Target, a Cx9C domain-containing protein (IMS import disulfide relay-system, CHCH-CHCH-like) from Lotharella oceanica: MPYPDSKDATPEHADYIVKIMTEKYCKTQLGRIQRCENAVTPDPNNCDIARTGFRKCEKDLGRQILKLCNPKFMSLTECMVKKGVPACTGEVDTMWACFKKNIKSGAAASKF

Starting nanobody: EVQLVESGGGLVQAGGSLRLSCVASGITDDLLYMAWYRQPPGNERDWVATIILDTTSYADSVKGRFTVSRDNAKNTLYLQMNSLEPEDTATYYCWDFLDRIWGQGTLVTVSS

The site comprised the target's N-terminal loop (Y3 and D5 to T10) and helical residues from P11 to V18 and E58 to T77. Numbering is sequential along each chain, with no antibody scheme applied. Mutated residues belong to the nanobody, and the partners named for them belong to the target. All structures and binding outcomes here were computed, not measured in an assay.

## Variant 1: L98Y

L98, in CDR3, packed against K59, G62, R63 and L66. Tyrosine greatly reduced predicted binding. No reliable pose emerged, suggesting that this helix face poorly accommodates a long, hydroxyl-tipped ring.

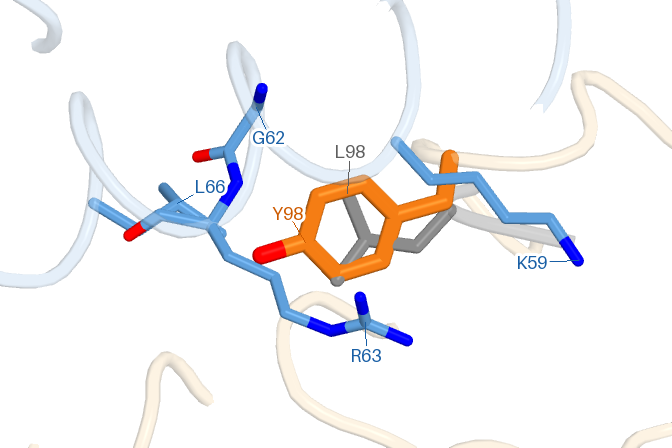
L98Y near target K59, G62, R63 and L66, with the old side chain gray, the new one orange and target residues blue. These views use one predicted model apiece and draw its polar contacts as dashes; the description keeps to bonds found in a majority of the models.

## Variant 2: I52T

I52, in CDR2, rested on M74. Threonine improved predicted binding and was carried forward. In a shifted pose, it kept the M74 contact and hydrogen-bonded to N70, so a small polar side chain probably suits this partly polar patch.

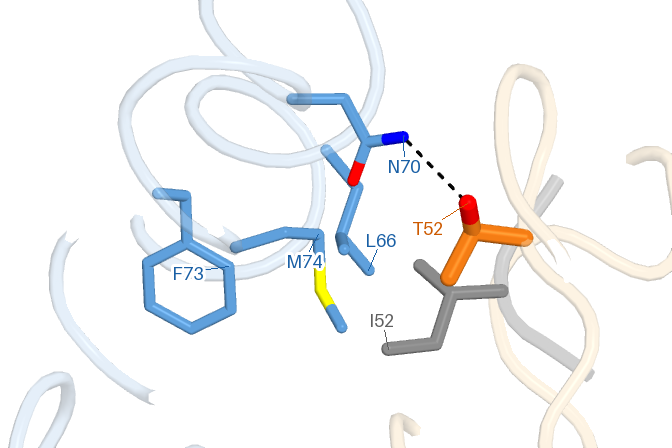
I52T with target L66, N70, F73 and M74.

## Variant 3: L98Y

Tyrosine was tried again with T52 present, where L98 touched G62, R63 and L66. The variant ranked lower than the best design so far. The pose moved, and Y98 lay on K59 and G62, while nanobody Y33 also left target L66. Despite gains elsewhere, poorer coverage of this hydrophobic patch may explain the loss.

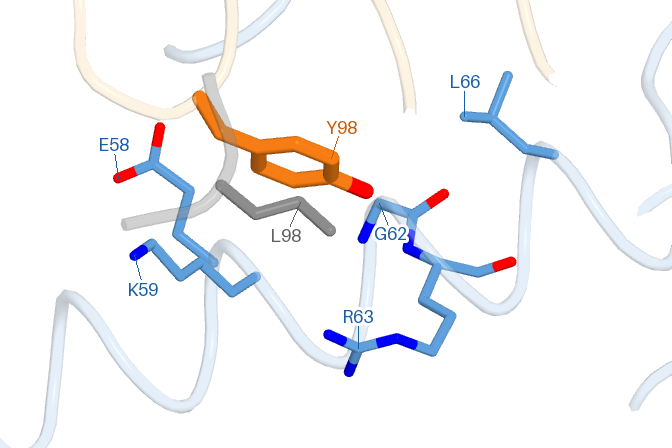
L98Y with target E58, K59, G62, R63 and L66.

## Variant 4: Y33F

Y33, in CDR1, packed on P11, A14 and L66. Removing its hydroxyl left predicted binding essentially unchanged, and tyrosine stayed. F33 kept those partners and added M74, suggesting that nonpolar packing was what mattered.

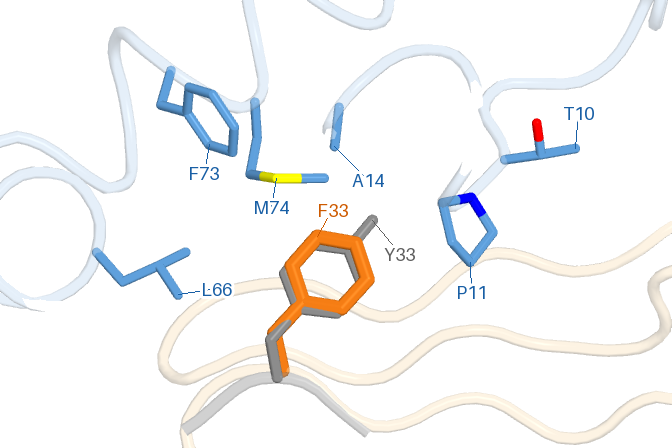
Y33F with target T10, P11, A14, L66, F73 and M74.

## Variant 5: L32R

L32, in CDR1, lay against L66 and K67. Arginine was expected to hurt binding. It lost that packing and brought a positive charge close to R63, a likely source of repulsion on this basic stretch of helix.

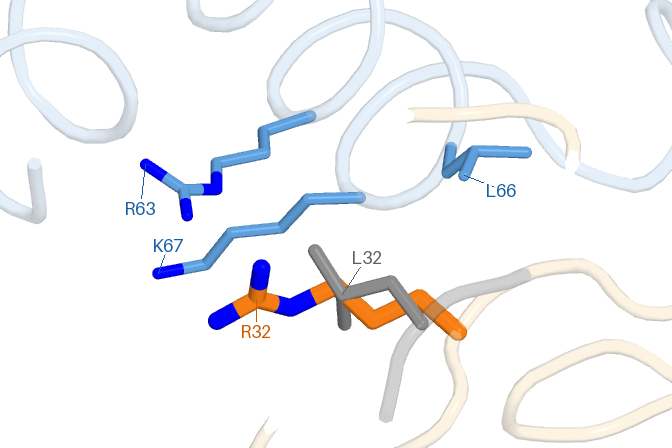
L32R with target R63, L66 and K67.

## Variant 6: L53G

L53, in CDR2, only grazed L66 and N70. With glycine, the design ranked about level and was not adopted. G53 still brushed N70, and the leucine side chain had apparently contributed little.

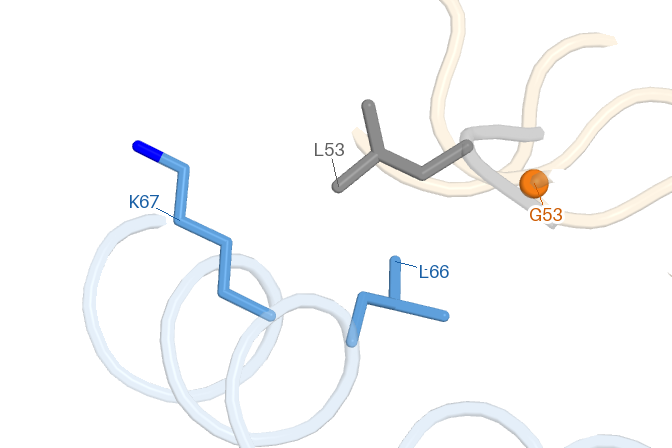
L53G with target L66 and K67.

## Variant 7: R100W

R100, in CDR3, formed salt bridges with D15 and E58, though it also sat near the positive K19 and R55. Predicted binding fell sharply with tryptophan, and no dependable pose was found. A neutral ring cannot pair with the acidic residues, whose attraction probably outweighed the nearby repulsion.

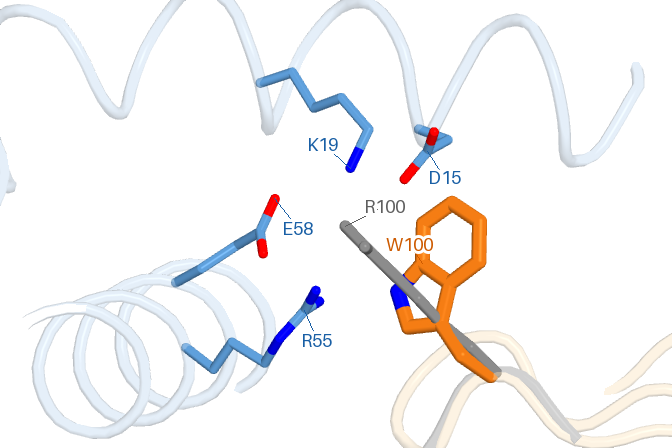
R100W laid onto the earlier design's pose, with target D15, K19, R55 and E58.

## Variant 8: T52N/D54T

In CDR2, T52 hydrogen-bonded to N70 and packed on M74, while D54 lightly touched N70 and P71. The double mutant ranked higher and became the best design so far. Each new residue only skimmed N70 and M74, but the pose shifted. Nanobody Y33 gained a hydrogen bond to target D8, nanobody L32 reached target R63, and framework Y37 moved from target P11 to Y3. The benefit may have come from this repositioning and cannot be assigned to either mutation alone.

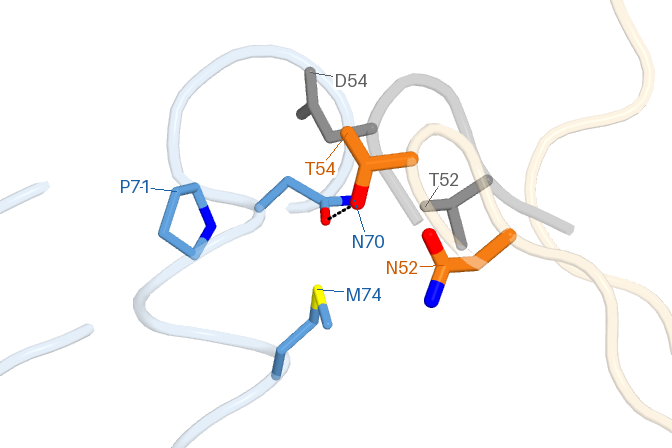
T52N/D54T with target N70, P71 and M74.

## Variant 9: R100H

R100 now packed on A14 and V18 as well as pairing with D15 and E58. Histidine reduced predicted binding. It hydrogen-bonded to D15, but the salt bridges disappeared and the pose moved, breaking the bond from nanobody Y33 to target D8. Shorter and mostly neutral, histidine probably lacked the necessary reach and charge.

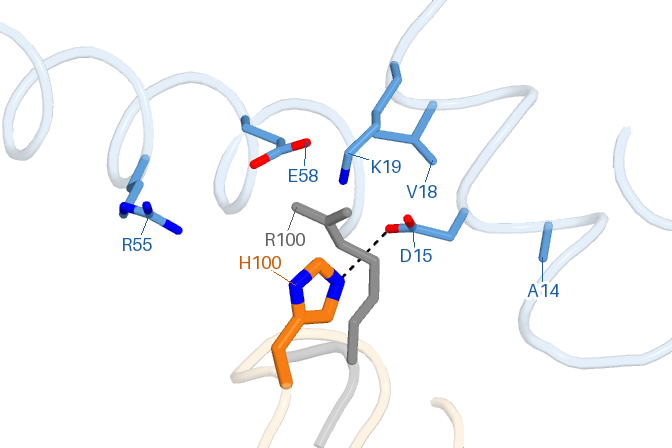
R100H with target A14, D15, V18, K19, R55 and E58.

## Variant 10: Y33L

Y33 hydrogen-bonded to D8 and the A9 backbone and packed on A9, L66 and F73. Leucine made no appreciable difference to predicted binding and was not kept. It retained only L66 and F73, again suggesting that hydrophobic contact counted for more than the hydroxyl.

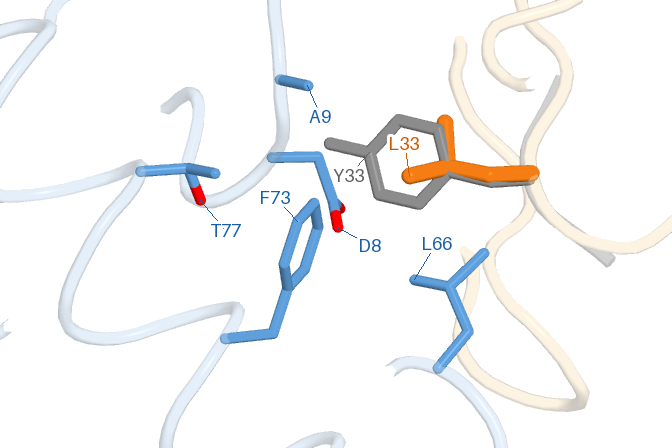
Y33L with target D8, A9, L66, F73 and T77.

## Variant 11: L53T

L53 made glancing contact with L66, K67 and N70. The threonine variant ranked lower. Yet T53 packed on L66 and hydrogen-bonded to its backbone and to N70. These contacts do not explain the result, and show that added hydrogen bonds need not improve a prediction.

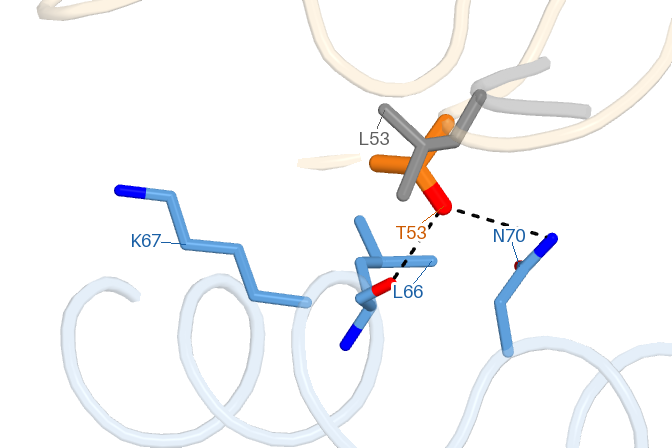
L53T with target L66, K67 and N70.

## Variant 12: R100Y

R100 lay across A14 and V18, salt-bridged to D15 and E58. Tyrosine was expected to hurt binding severely. It merely packed on D15, and the shifted nanobody lost contacts with target Y3, D8 and K67. Arginine's charge pairing appeared to hold the wider interface in place.

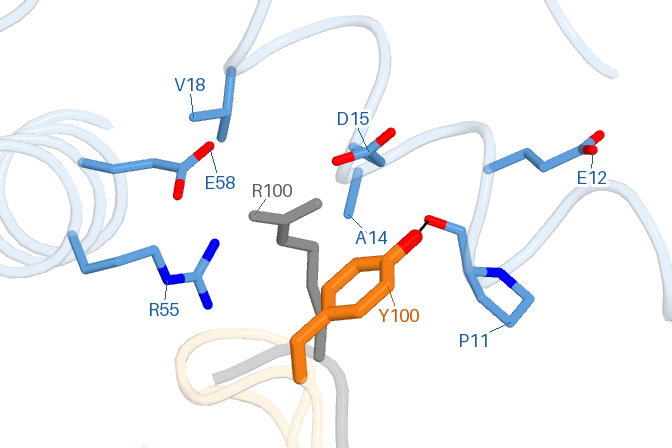
R100Y with target P11, E12, A14, D15, V18, R55 and E58.

## Variant 13: D99S

D99, in CDR3, packed against K59 and formed a salt bridge with it. Predicted binding improved with serine, giving a new best design so far. S99 had no persistent partner, but the backbone of nanobody G26 now hydrogen-bonded to K59, and nanobody Y33 and N52 gained packing on target D8 and M74, respectively. An exposed salt bridge can be worth little, and releasing K59 may have allowed a better overall fit.

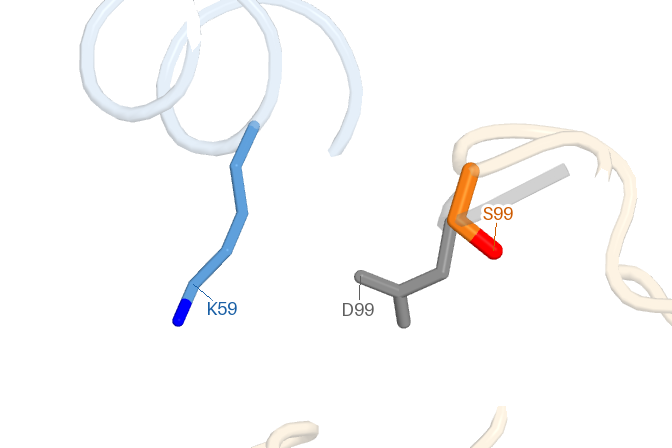
D99S with target K59.

## Variant 14: N52F

N52 rested against M74. With phenylalanine the design ranked far lower and had no credible pose. Isoleucine, threonine and asparagine had all been accommodated, so the ring was probably too bulky.

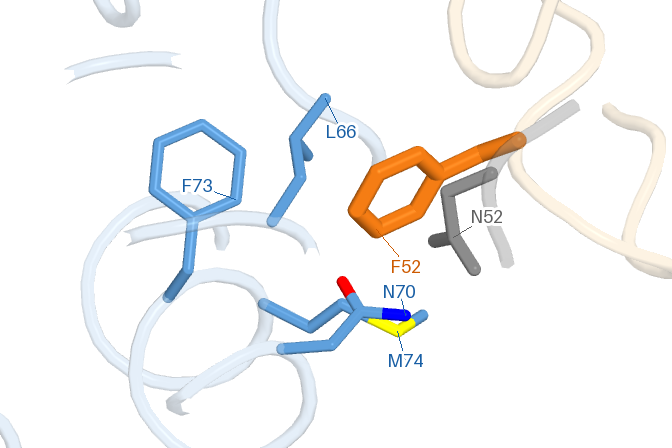
N52F with target L66, N70, F73 and M74.

## Variant 15: Y33F/R100F

Y33 hydrogen-bonded to D8 and packed on D8, L66 and F73, while R100 touched A14, D15 and V18 and paired with E58. Together the mutations greatly reduced predicted binding, leaving no trustworthy pose. R100F is the likelier cause, since Y33F alone had been neutral in an earlier design and every other replacement of R100 had ranked lower.

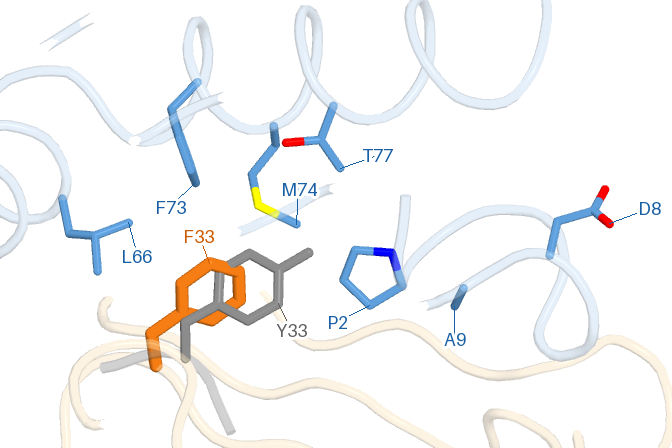
Y33F with target P2, D8, A9, L66, F73, M74 and T77.

## Variant 16: D29P/Y33P

In CDR1, D29 formed salt bridges with R63 and K67, and Y33 contacted D8, L66 and F73. The double proline variant ranked much lower, and its placement was uncertain. Lost charge pairing, lost packing or a distorted loop could each be responsible, as the mutations were not tested separately.

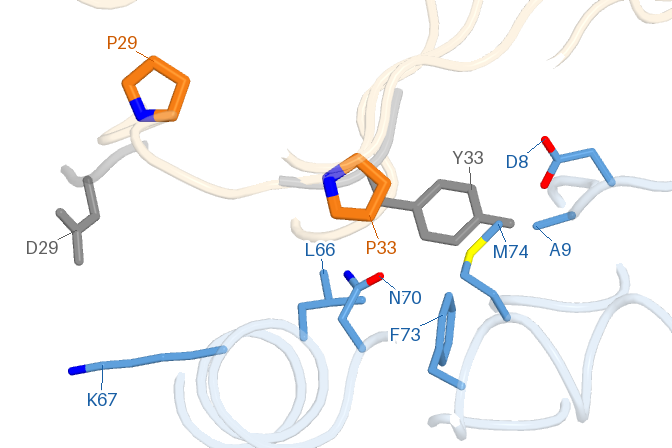
D29P/Y33P with target D8, A9, L66, K67, N70, F73 and M74.

## Variant 17: L98F

L98 packed on G62, R63 and L66. Predicted binding was about the same with phenylalanine, so leucine remained. F98 kept G62 and L66 and exchanged R63 for F73. A ring could therefore fit, which suggests that tyrosine's hydroxyl was the earlier difficulty, although the backgrounds differed.

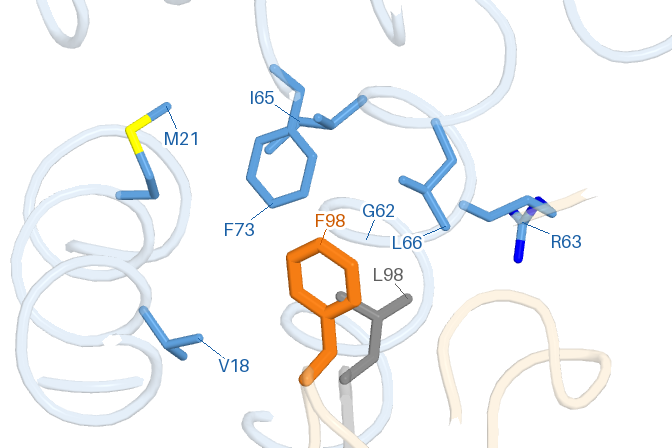
L98F with target V18, M21, G62, R63, I65, L66 and F73.

## Variant 18: F97Y

F97, in CDR3, nestled among A9, A14, I17, F73 and T77. Adding a hydroxyl caused a large drop in predicted binding. Y97 kept only A9, hydrogen-bonding to its backbone, and the pose shifted, separating nanobody Y33 from target D8. The largely nonpolar pocket probably could not house the polar tip.

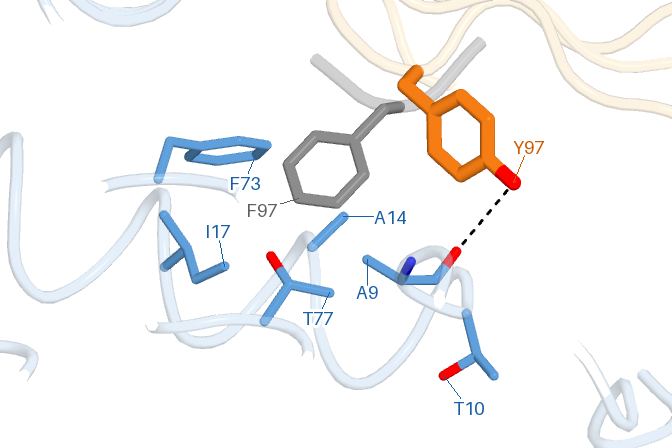
F97Y with target A9, T10, A14, I17, F73 and T77.

## Final design

The best design overall was variant 13, carrying I52N/D54T/D99S relative to the start. It ranked far higher than the starting nanobody, and its interface was predicted with confidence.

Final sequence: EVQLVESGGGLVQAGGSLRLSCVASGITDDLLYMAWYRQPPGNERDWVATINLTTTSYADSVKGRFTVSRDNAKNTLYLQMNSLEPEDTATYYCWDFLSRIWGQGTLVTVSS

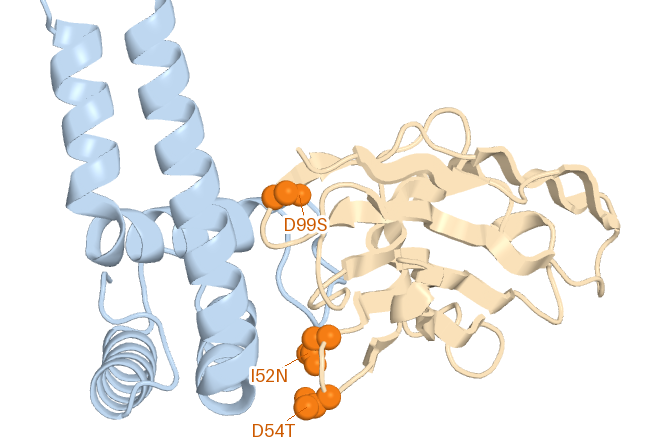
The final complex, with the target pale blue, the nanobody pale orange and side chains differing from the start as orange spheres.

## What the predictions favor

The predictions favor a hydrophobic center flanked by matched charges. Nanobody F97 fills the pocket around target A14, I17 and F73. Position 98 needs a nonpolar side chain, leucine or phenylalanine, against target G62 and L66. Position 33 accepts tyrosine, phenylalanine or leucine on target L66.

On one flank, the predictions favor arginine at nanobody position 100, facing target D15 and E58. On the other, nanobody L32 packs along target R63, L66 and K67, and nanobody D29 pairs with R63 and K67, though its contribution was not isolated. Small polar residues at nanobody positions 52 and 54 suit the patch at target N70 and M74, and serine is preferred to aspartate at 99.

The changes to avoid in the nanobody are tyrosine at 97 or 98, loss of R100, positive charge at 32, a bulky ring at 52, threonine at 53, and prolines together at 29 and 33.